Side-chain changes in a minibinder for a DUF2218 protein

The target is a DUF2218 domain-containing protein from Propioniciclava.

Target sequence: MVSFRSTAVVPTDRAARFGKQLSSHLGRRHGGTWSEEDQRGSVTFEVASATLEASPEALTLTVLTDDPDAVPRFENVVGRHLVRFGRDANFVVTWRRSDGSPGTEQRFDDSEDEHPARPAREGDPAQEEQR

Starting binder: MRYRDLSPEEKRFVNYAVRQMNVPGAEPNPEFRRRFARLSPEQRERIMAWFRRNFPEQYRRFFAQ

Folding the sequences together gives this model.
């Protein structure tokens, strides 16, 4: 069984605030924790987990799963929530996958409030990983 | 130097640079080099130091040649 990992790094001086907010929100329906001592949270989804690590310099987000088809979905879950919580910070969350394939990207788009279109940043899709 | 101590211009570059560095295998392209060159020498030194401390692998790939 192979684990698939994706990581995003978001520079911010409010990493702990957003990390805690994100862990608490996503943890309401899933297993979730936030540690003030470690400045770190985790969320356990049905087929994936996420970690949120805060430093004074950045919030680091990691998605881990055994299902490669779940990677983009949980990248989007975590990233969209962060960009919504940090609307005034104009976050751009870009994911880097351990298998080298292009990760997804989330950003707040003003048209999202009027046109609920999902961001699609890949240029045109190189669907590299076949099942 | 902490991210909060960076000017808005420096923060804008850092945010852009992290996005470029998150692409696997990416190396600085002409746009990256041009944006970096627009910063003052002191701003460039602060940004390099910030990446060297916080993202050493990305620092090596993009700045330490």
């Amino acid at each position: 069984m192979v684990s698939f990992r994706s990581t995003a790094v978001v520079p911010t001086d409010r990493a702990a605030r957003f990390g805690k907010q994100l862990s608490s929100h996503l943890g309401r329906r899933h297993g979730g924790t936030w540690s003030e001592e470690d400045q770190r949270g985790s969320v356990t989804f049905e087929v994936a987990s996420a970690t949120l690590e805060a430093s004074p310099e950045a919030l680091t987000l990691t998605v881990l799963t055994d299902d490669p088809d779940a990677v983009p979905r949980f990248e989007n879950v975590v990233g969209r929530h962060l960009v919504r919580f940090g609307r005034d910070a104009n976050f751009v969350v870009t994911w880097r996958r351990s298998d080298g394939s292009p990760g997804t990207e989330q950003r707040f788009d003003d048209s999202e409030d009027e046109h609920p279109a999902r961001p699609a940043r890949e240029g045109d899709p190189a669907q590299e990983e076949q099942r | 130097m902490r991210y909060r101590d960076l000017s808005p211009e420096e923060k804008r570059f850092v945010n852009y640079a992290v996005r470029q560095m998150n692409v696997p295998g990416a190396e600085p392209n002409p746009e990256f080099r041009r944006r970096f060159a627009r910063l003052s020498p002191e701003q460039r030194e602060r940004i390099m130091a910030w990446f060297r401390r916080n993202f050493p692998e990305q620092y090596r790939r993009f700045f330490a040649q």

All structures and effects on binding described here come from computation, not from measurement.

Step 1. R2L is predicted to diminish binding relative to the starting design, which remains the reference. Arg2, in the binder's opening loop, lies against the target's Glu57, whereas the leucine variant cannot be placed with confidence. A shorter, branched side chain may fit poorly beside this acidic loop residue.

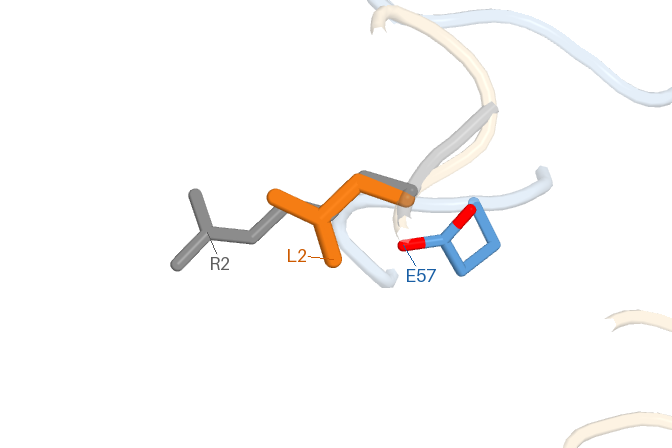
R2L beside the target's Glu57, with the old side chain gray, the new one orange and target residues blue. Each close-up shows one of several predicted models, with close polar atoms joined by dashes; the text follows the consensus of the predictions, so the two can differ.

Step 2. With K11M, the binder is much less likely to bind, by the model. Lys11, in its first helix, only grazes the target's Asp13, and the methionine variant finds no reliable pose. So faint a contact does not explain so large a loss.

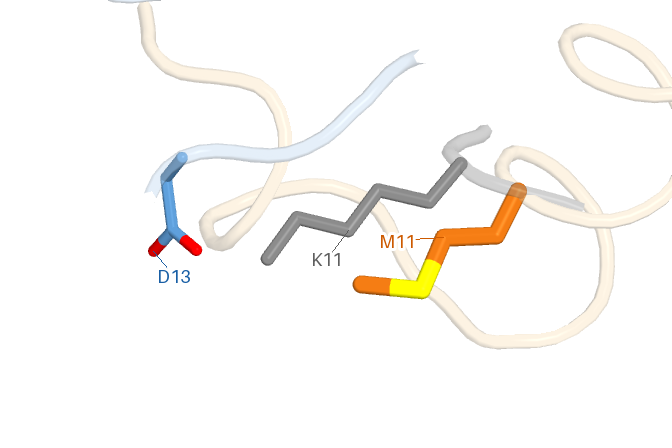
K11M and the target's Asp13.

Step 3. R19Y is predicted to boost binding greatly and becomes the reference. Arg19, in the first helix, rests on the target's Val92 but lies near the like charge of its Arg107. Tyr19 instead lies against the target's strand residues Thr94 and Arg96, hydrogen-bonding to the latter through its own backbone. The pose shifts: the binder's Asn22 loses its hydrogen bond to the target's Thr94 backbone, Asn22 and Val23 meet Arg96, and the binder's Phe55 reaches the target's Ala58. The gain probably combines relief of repulsion with a flat ring that suits the strand surface.

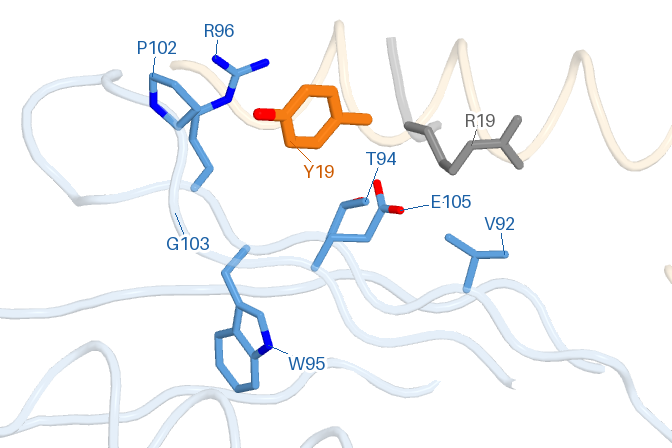
R19Y with target residues including Val92, Thr94, Trp95 and Arg96.

Step 4. M1N underperforms badly in silico and is discarded. The binder's terminal Met1 has no lasting contact with the target, yet the asparagine variant has no dependable placement. The contacts offer no reason why.

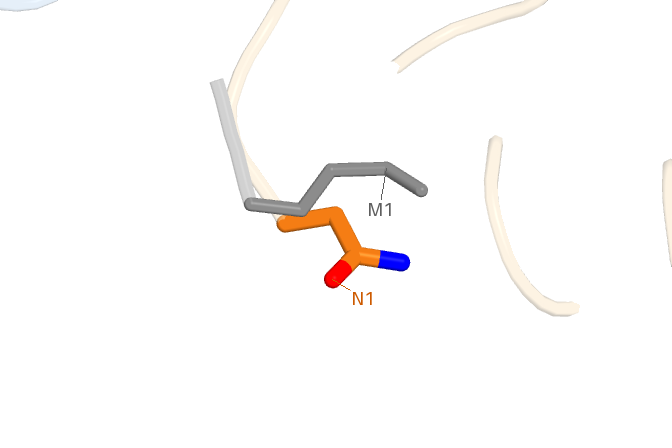
M1N, with no target residue near enough to be drawn.

Step 5. R4Y is predicted to destabilize the complex severely. In the reference, Arg4 of the binder's opening loop lies against the target's Asp13 and forms a salt bridge with it. Tyrosine cannot supply that charge pairing, which may be why the variant's pose is uncertain.

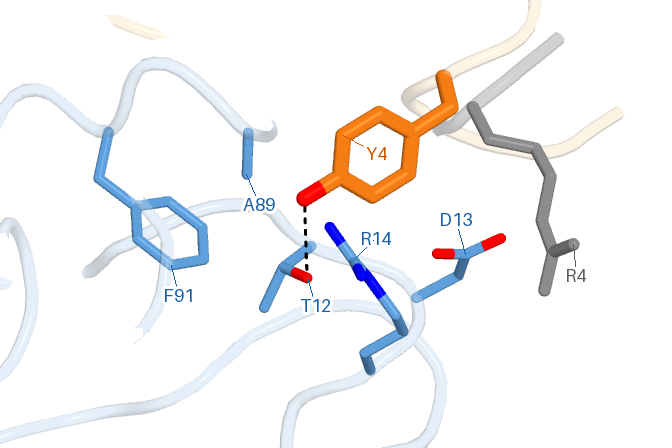
R4Y with target residues including Thr12, Asp13 and Arg14.

Step 6. The model rates V18M as highly damaging. Val18, in the first helix, sits on the target's Val9 and Pro11, and methionine touches the same pair. The partners alone therefore do not account for the loss, though a compact side chain may fit this nonpolar patch better than a long, flexible one.

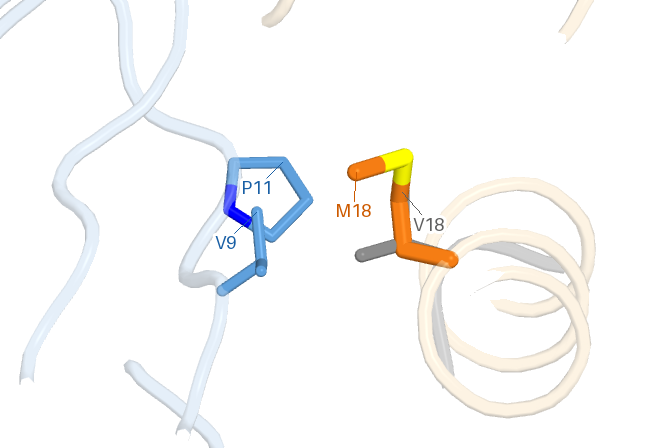
V18M against the target's Val9 and Pro11.

Step 7. N15Q is predicted to be advantageous and is carried into the reference. Asn15, also in the first helix, hardly reaches the target's Pro11, while Gln15 settles against it. The extra methylene group plausibly closes a gap while keeping the tip polar.

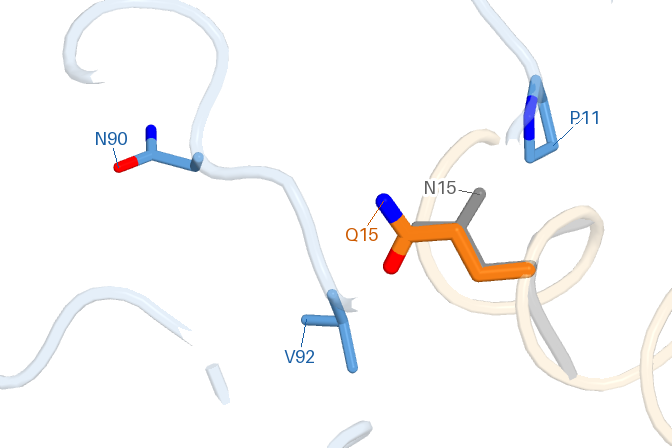
N15Q with the target's Pro11, Asn90 and Val92.

Step 8. W50Y makes the binder far less likely to bind, by the model. Trp50, in the third helix, covers the target's Pro11 and Glu57 and hydrogen-bonds to the glutamate. With tyrosine, no trustworthy pose emerges. The indole seems to combine breadth with a well-placed donor in a way the smaller ring cannot.

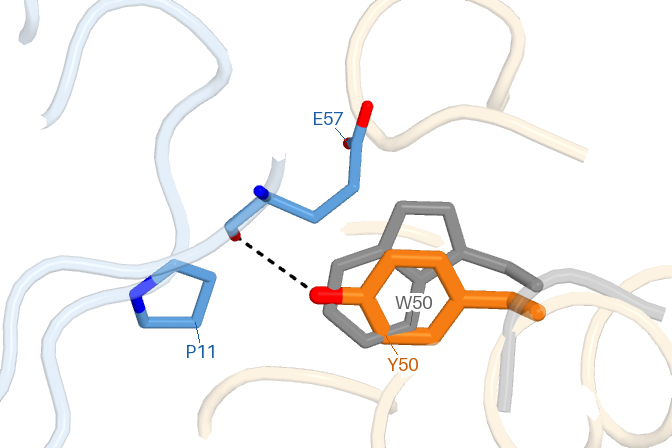
W50Y with the target's Pro11 and Glu57.

Step 9. R2H is predicted to diminish binding sharply. The binder's Arg2 now forms a salt bridge with the target's Glu57, and histidine replaces this with a hydrogen bond and close contact. Keeping a polar link is apparently not enough, and the short, rigid imidazole may constrain how the two loops meet.

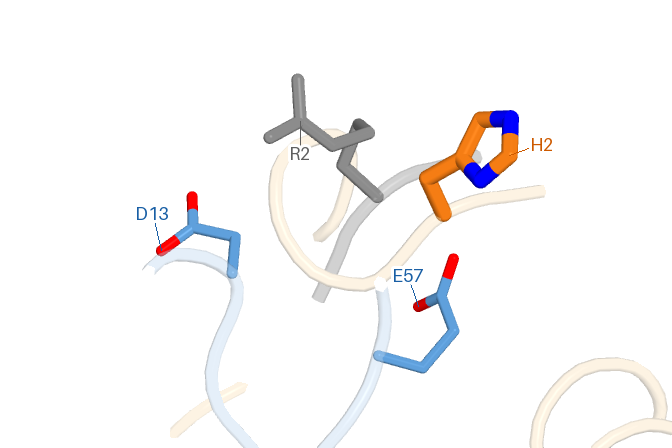
R2H with the target's Asp13 and Glu57.

Step 10. N22L is predicted to stabilize the complex and joins the reference. Asn22, in the first helix, hydrogen-bonds to the backbone of the target's Thr7 and touches its Arg96. Leucine gives up that bond but lies across Thr7, Val9 and Arg96. The binder's Tyr19 also gains contact with the target's Trp95 and a hydrogen bond to its backbone. Nonpolar coverage of these strands appears to be worth more than the lost bond.

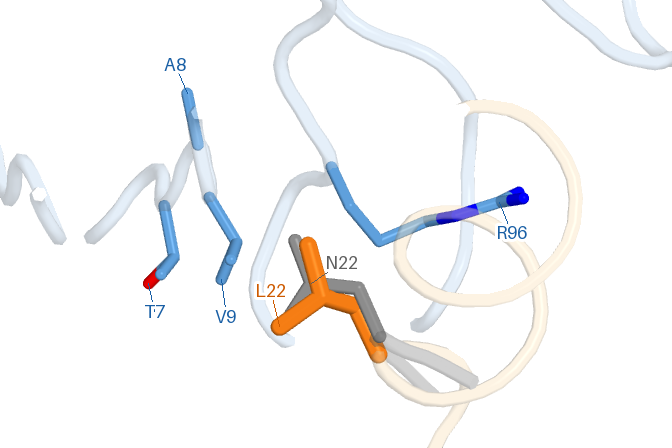
N22L with the target's Thr7, Ala8, Val9 and Arg96.

Step 11. In silico, W50N underperforms the reference by a wide margin. The binder's Trp50 still spans the target's Pro11 and Glu57, and the asparagine variant cannot be positioned reliably. An amide can donate a hydrogen bond, but probably lacks the reach and surface to replace the indole.

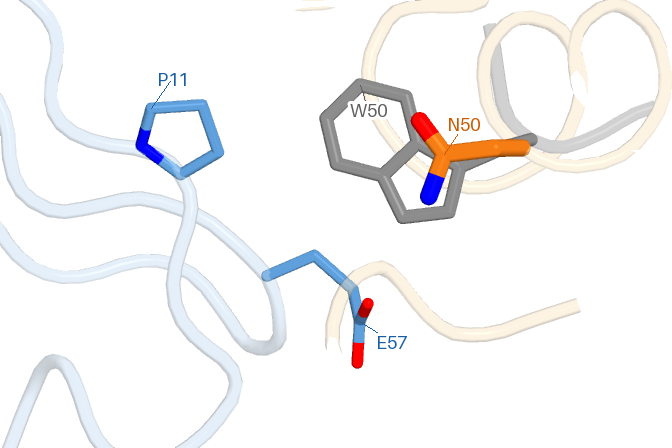
W50N with the target's Pro11 and Glu57.

Step 12. V14I is predicted to be tolerated, with no clear gain, so the reference keeps valine. Both side chains rest on the target's Pro11 from the binder's first helix. There seems to be room for an extra carbon, but it finds no new partner.

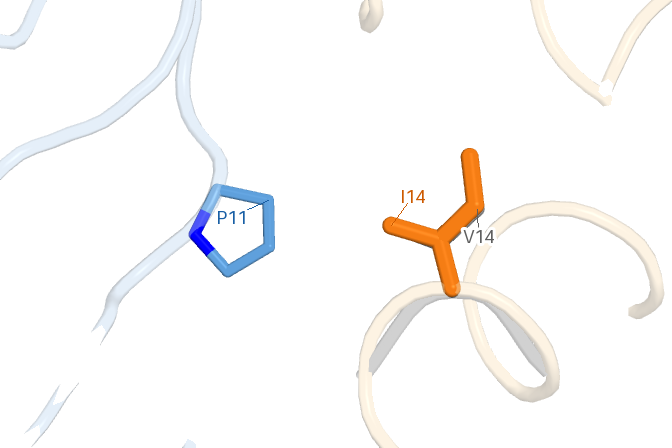
V14I against the target's Pro11.

Step 13. For F55L, the prediction is a strongly destabilized complex. Phe55, in the loop after the binder's third helix, lies on the target's Ala58, whereas leucine holds no persistent contact. Being hydrophobic appears insufficient here without the ring's reach.

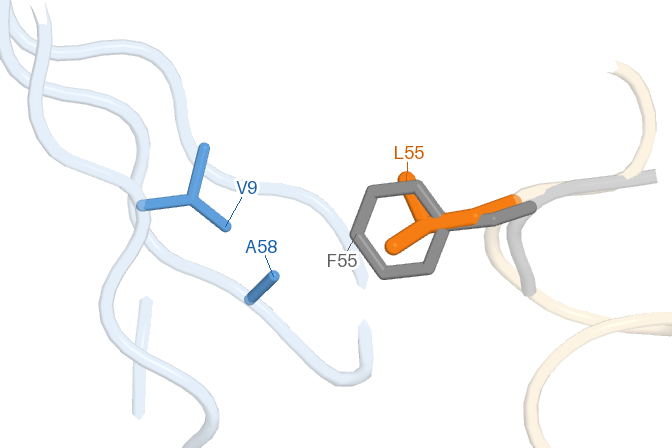
F55L with the target's Val9 and Ala58.

Step 14. W50Y, now on the reference containing Leu22, is predicted to be very damaging. Tyr50 only brushes the target's Pro11 and Glu57 and lacks the tryptophan's hydrogen bond. The binder's Tyr19 also loses its contact and hydrogen bond with the target's Trp95, suggesting that Trp50 helps seat the wider interface.

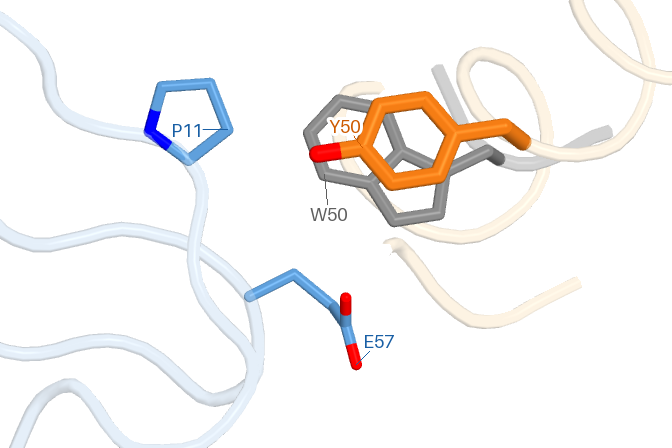
W50Y in the Leu22 binder, with the target's Pro11 and Glu57.

Step 15. R35I is much less likely to bind, by the model. Neither side chain at this position in the second helix keeps contact with the target, yet the pose moves. The binder's Gln15 gains a hydrogen bond to the backbone of the target's Pro11, while Tyr19 loses its hold on Trp95 and its backbone hydrogen bond to Arg96. The effect seems indirect, perhaps arising within the binder's fold.

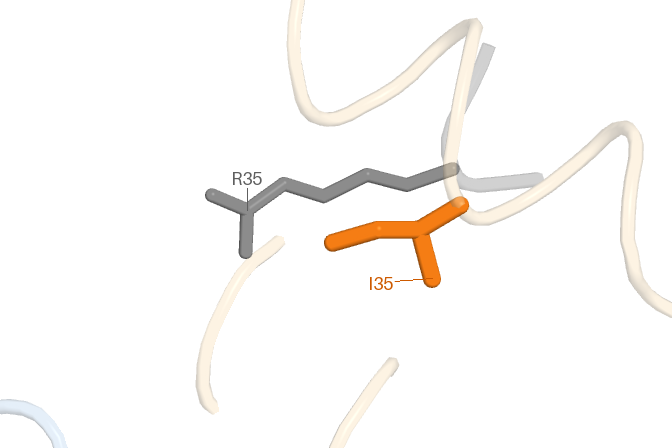
R35I, with no target residue within drawing range.

Step 16. Y3L is predicted to diminish binding heavily. Like Tyr3, leucine in the opening loop touches the target's Pro11 and hydrogen-bonds to Glu57 through its backbone, and it adds contact with Thr12. The pose shifts, however. The binder's Asn54 gains hydrogen bonds to the target's Ser55 and Glu57 backbone, but Arg2 and Arg4 both lose their salt bridges to Asp13. The tyrosine ring may keep the loop aligned with that aspartate.

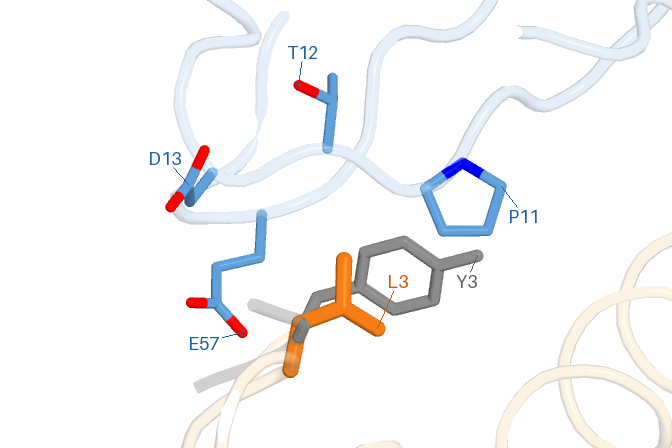
Y3L with the target's Pro11, Thr12, Asp13 and Glu57.

Step 17. R2M performs about as well as the reference in silico and is not adopted. The binder's Arg2 here forms salt bridges with the target's Asp13 and Glu57, while methionine merely lies against Glu57. The charge thus looks dispensable in this design. Given the leucine and histidine results, a long, flexible side chain may be what matters, although those variants were made on earlier references.

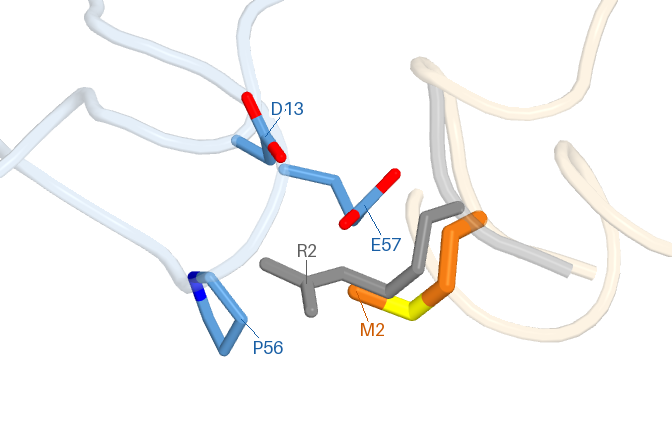
R2M with the target's Asp13, Pro56 and Glu57.

The best design overall carries R19Y + N15Q + N22L. It is predicted to be far more likely to bind than the starting design, and its interface is modelled with confidence.

Final binder: MRYRDLSPEEKRFVQYAVYQMLVPGAEPNPEFRRRFARLSPEQRERIMAWFRRNFPEQYRRFFAQ

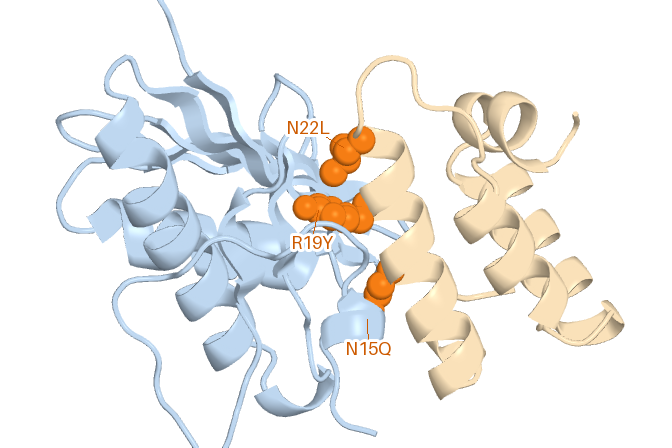
The final complex, with the target pale blue, the binder pale orange and the changed side chains as orange spheres.

The predictions favor a first helix that covers the target's strands with uncharged side chains. Binder position 19 prefers tyrosine to arginine against the target's Thr94, Trp95 and Arg96, and position 22 prefers leucine to asparagine over Thr7, Val9 and Arg96. Around the target's Pro11, the model favors valine or isoleucine at binder position 14, glutamine at 15 and compact valine at 18.

Beside this patch, the predictions favor keeping the binder's aromatics: Trp50 across the target's Pro11 and Glu57, Phe55 on Ala58, and Tyr3 on Pro11. The target's acidic Asp13 and Glu57 suit arginine at binder position 4 and a long, flexible residue, arginine or methionine, at position 2.

The changes to avoid, by the model, are shrinking those aromatics, lengthening Val18 to methionine and putting a positive charge at position 19, near the target's Arg107. The binder's Met1, Lys11 and Arg35 also call for caution, since replacing each is predicted to be very damaging despite little or no contact with the target.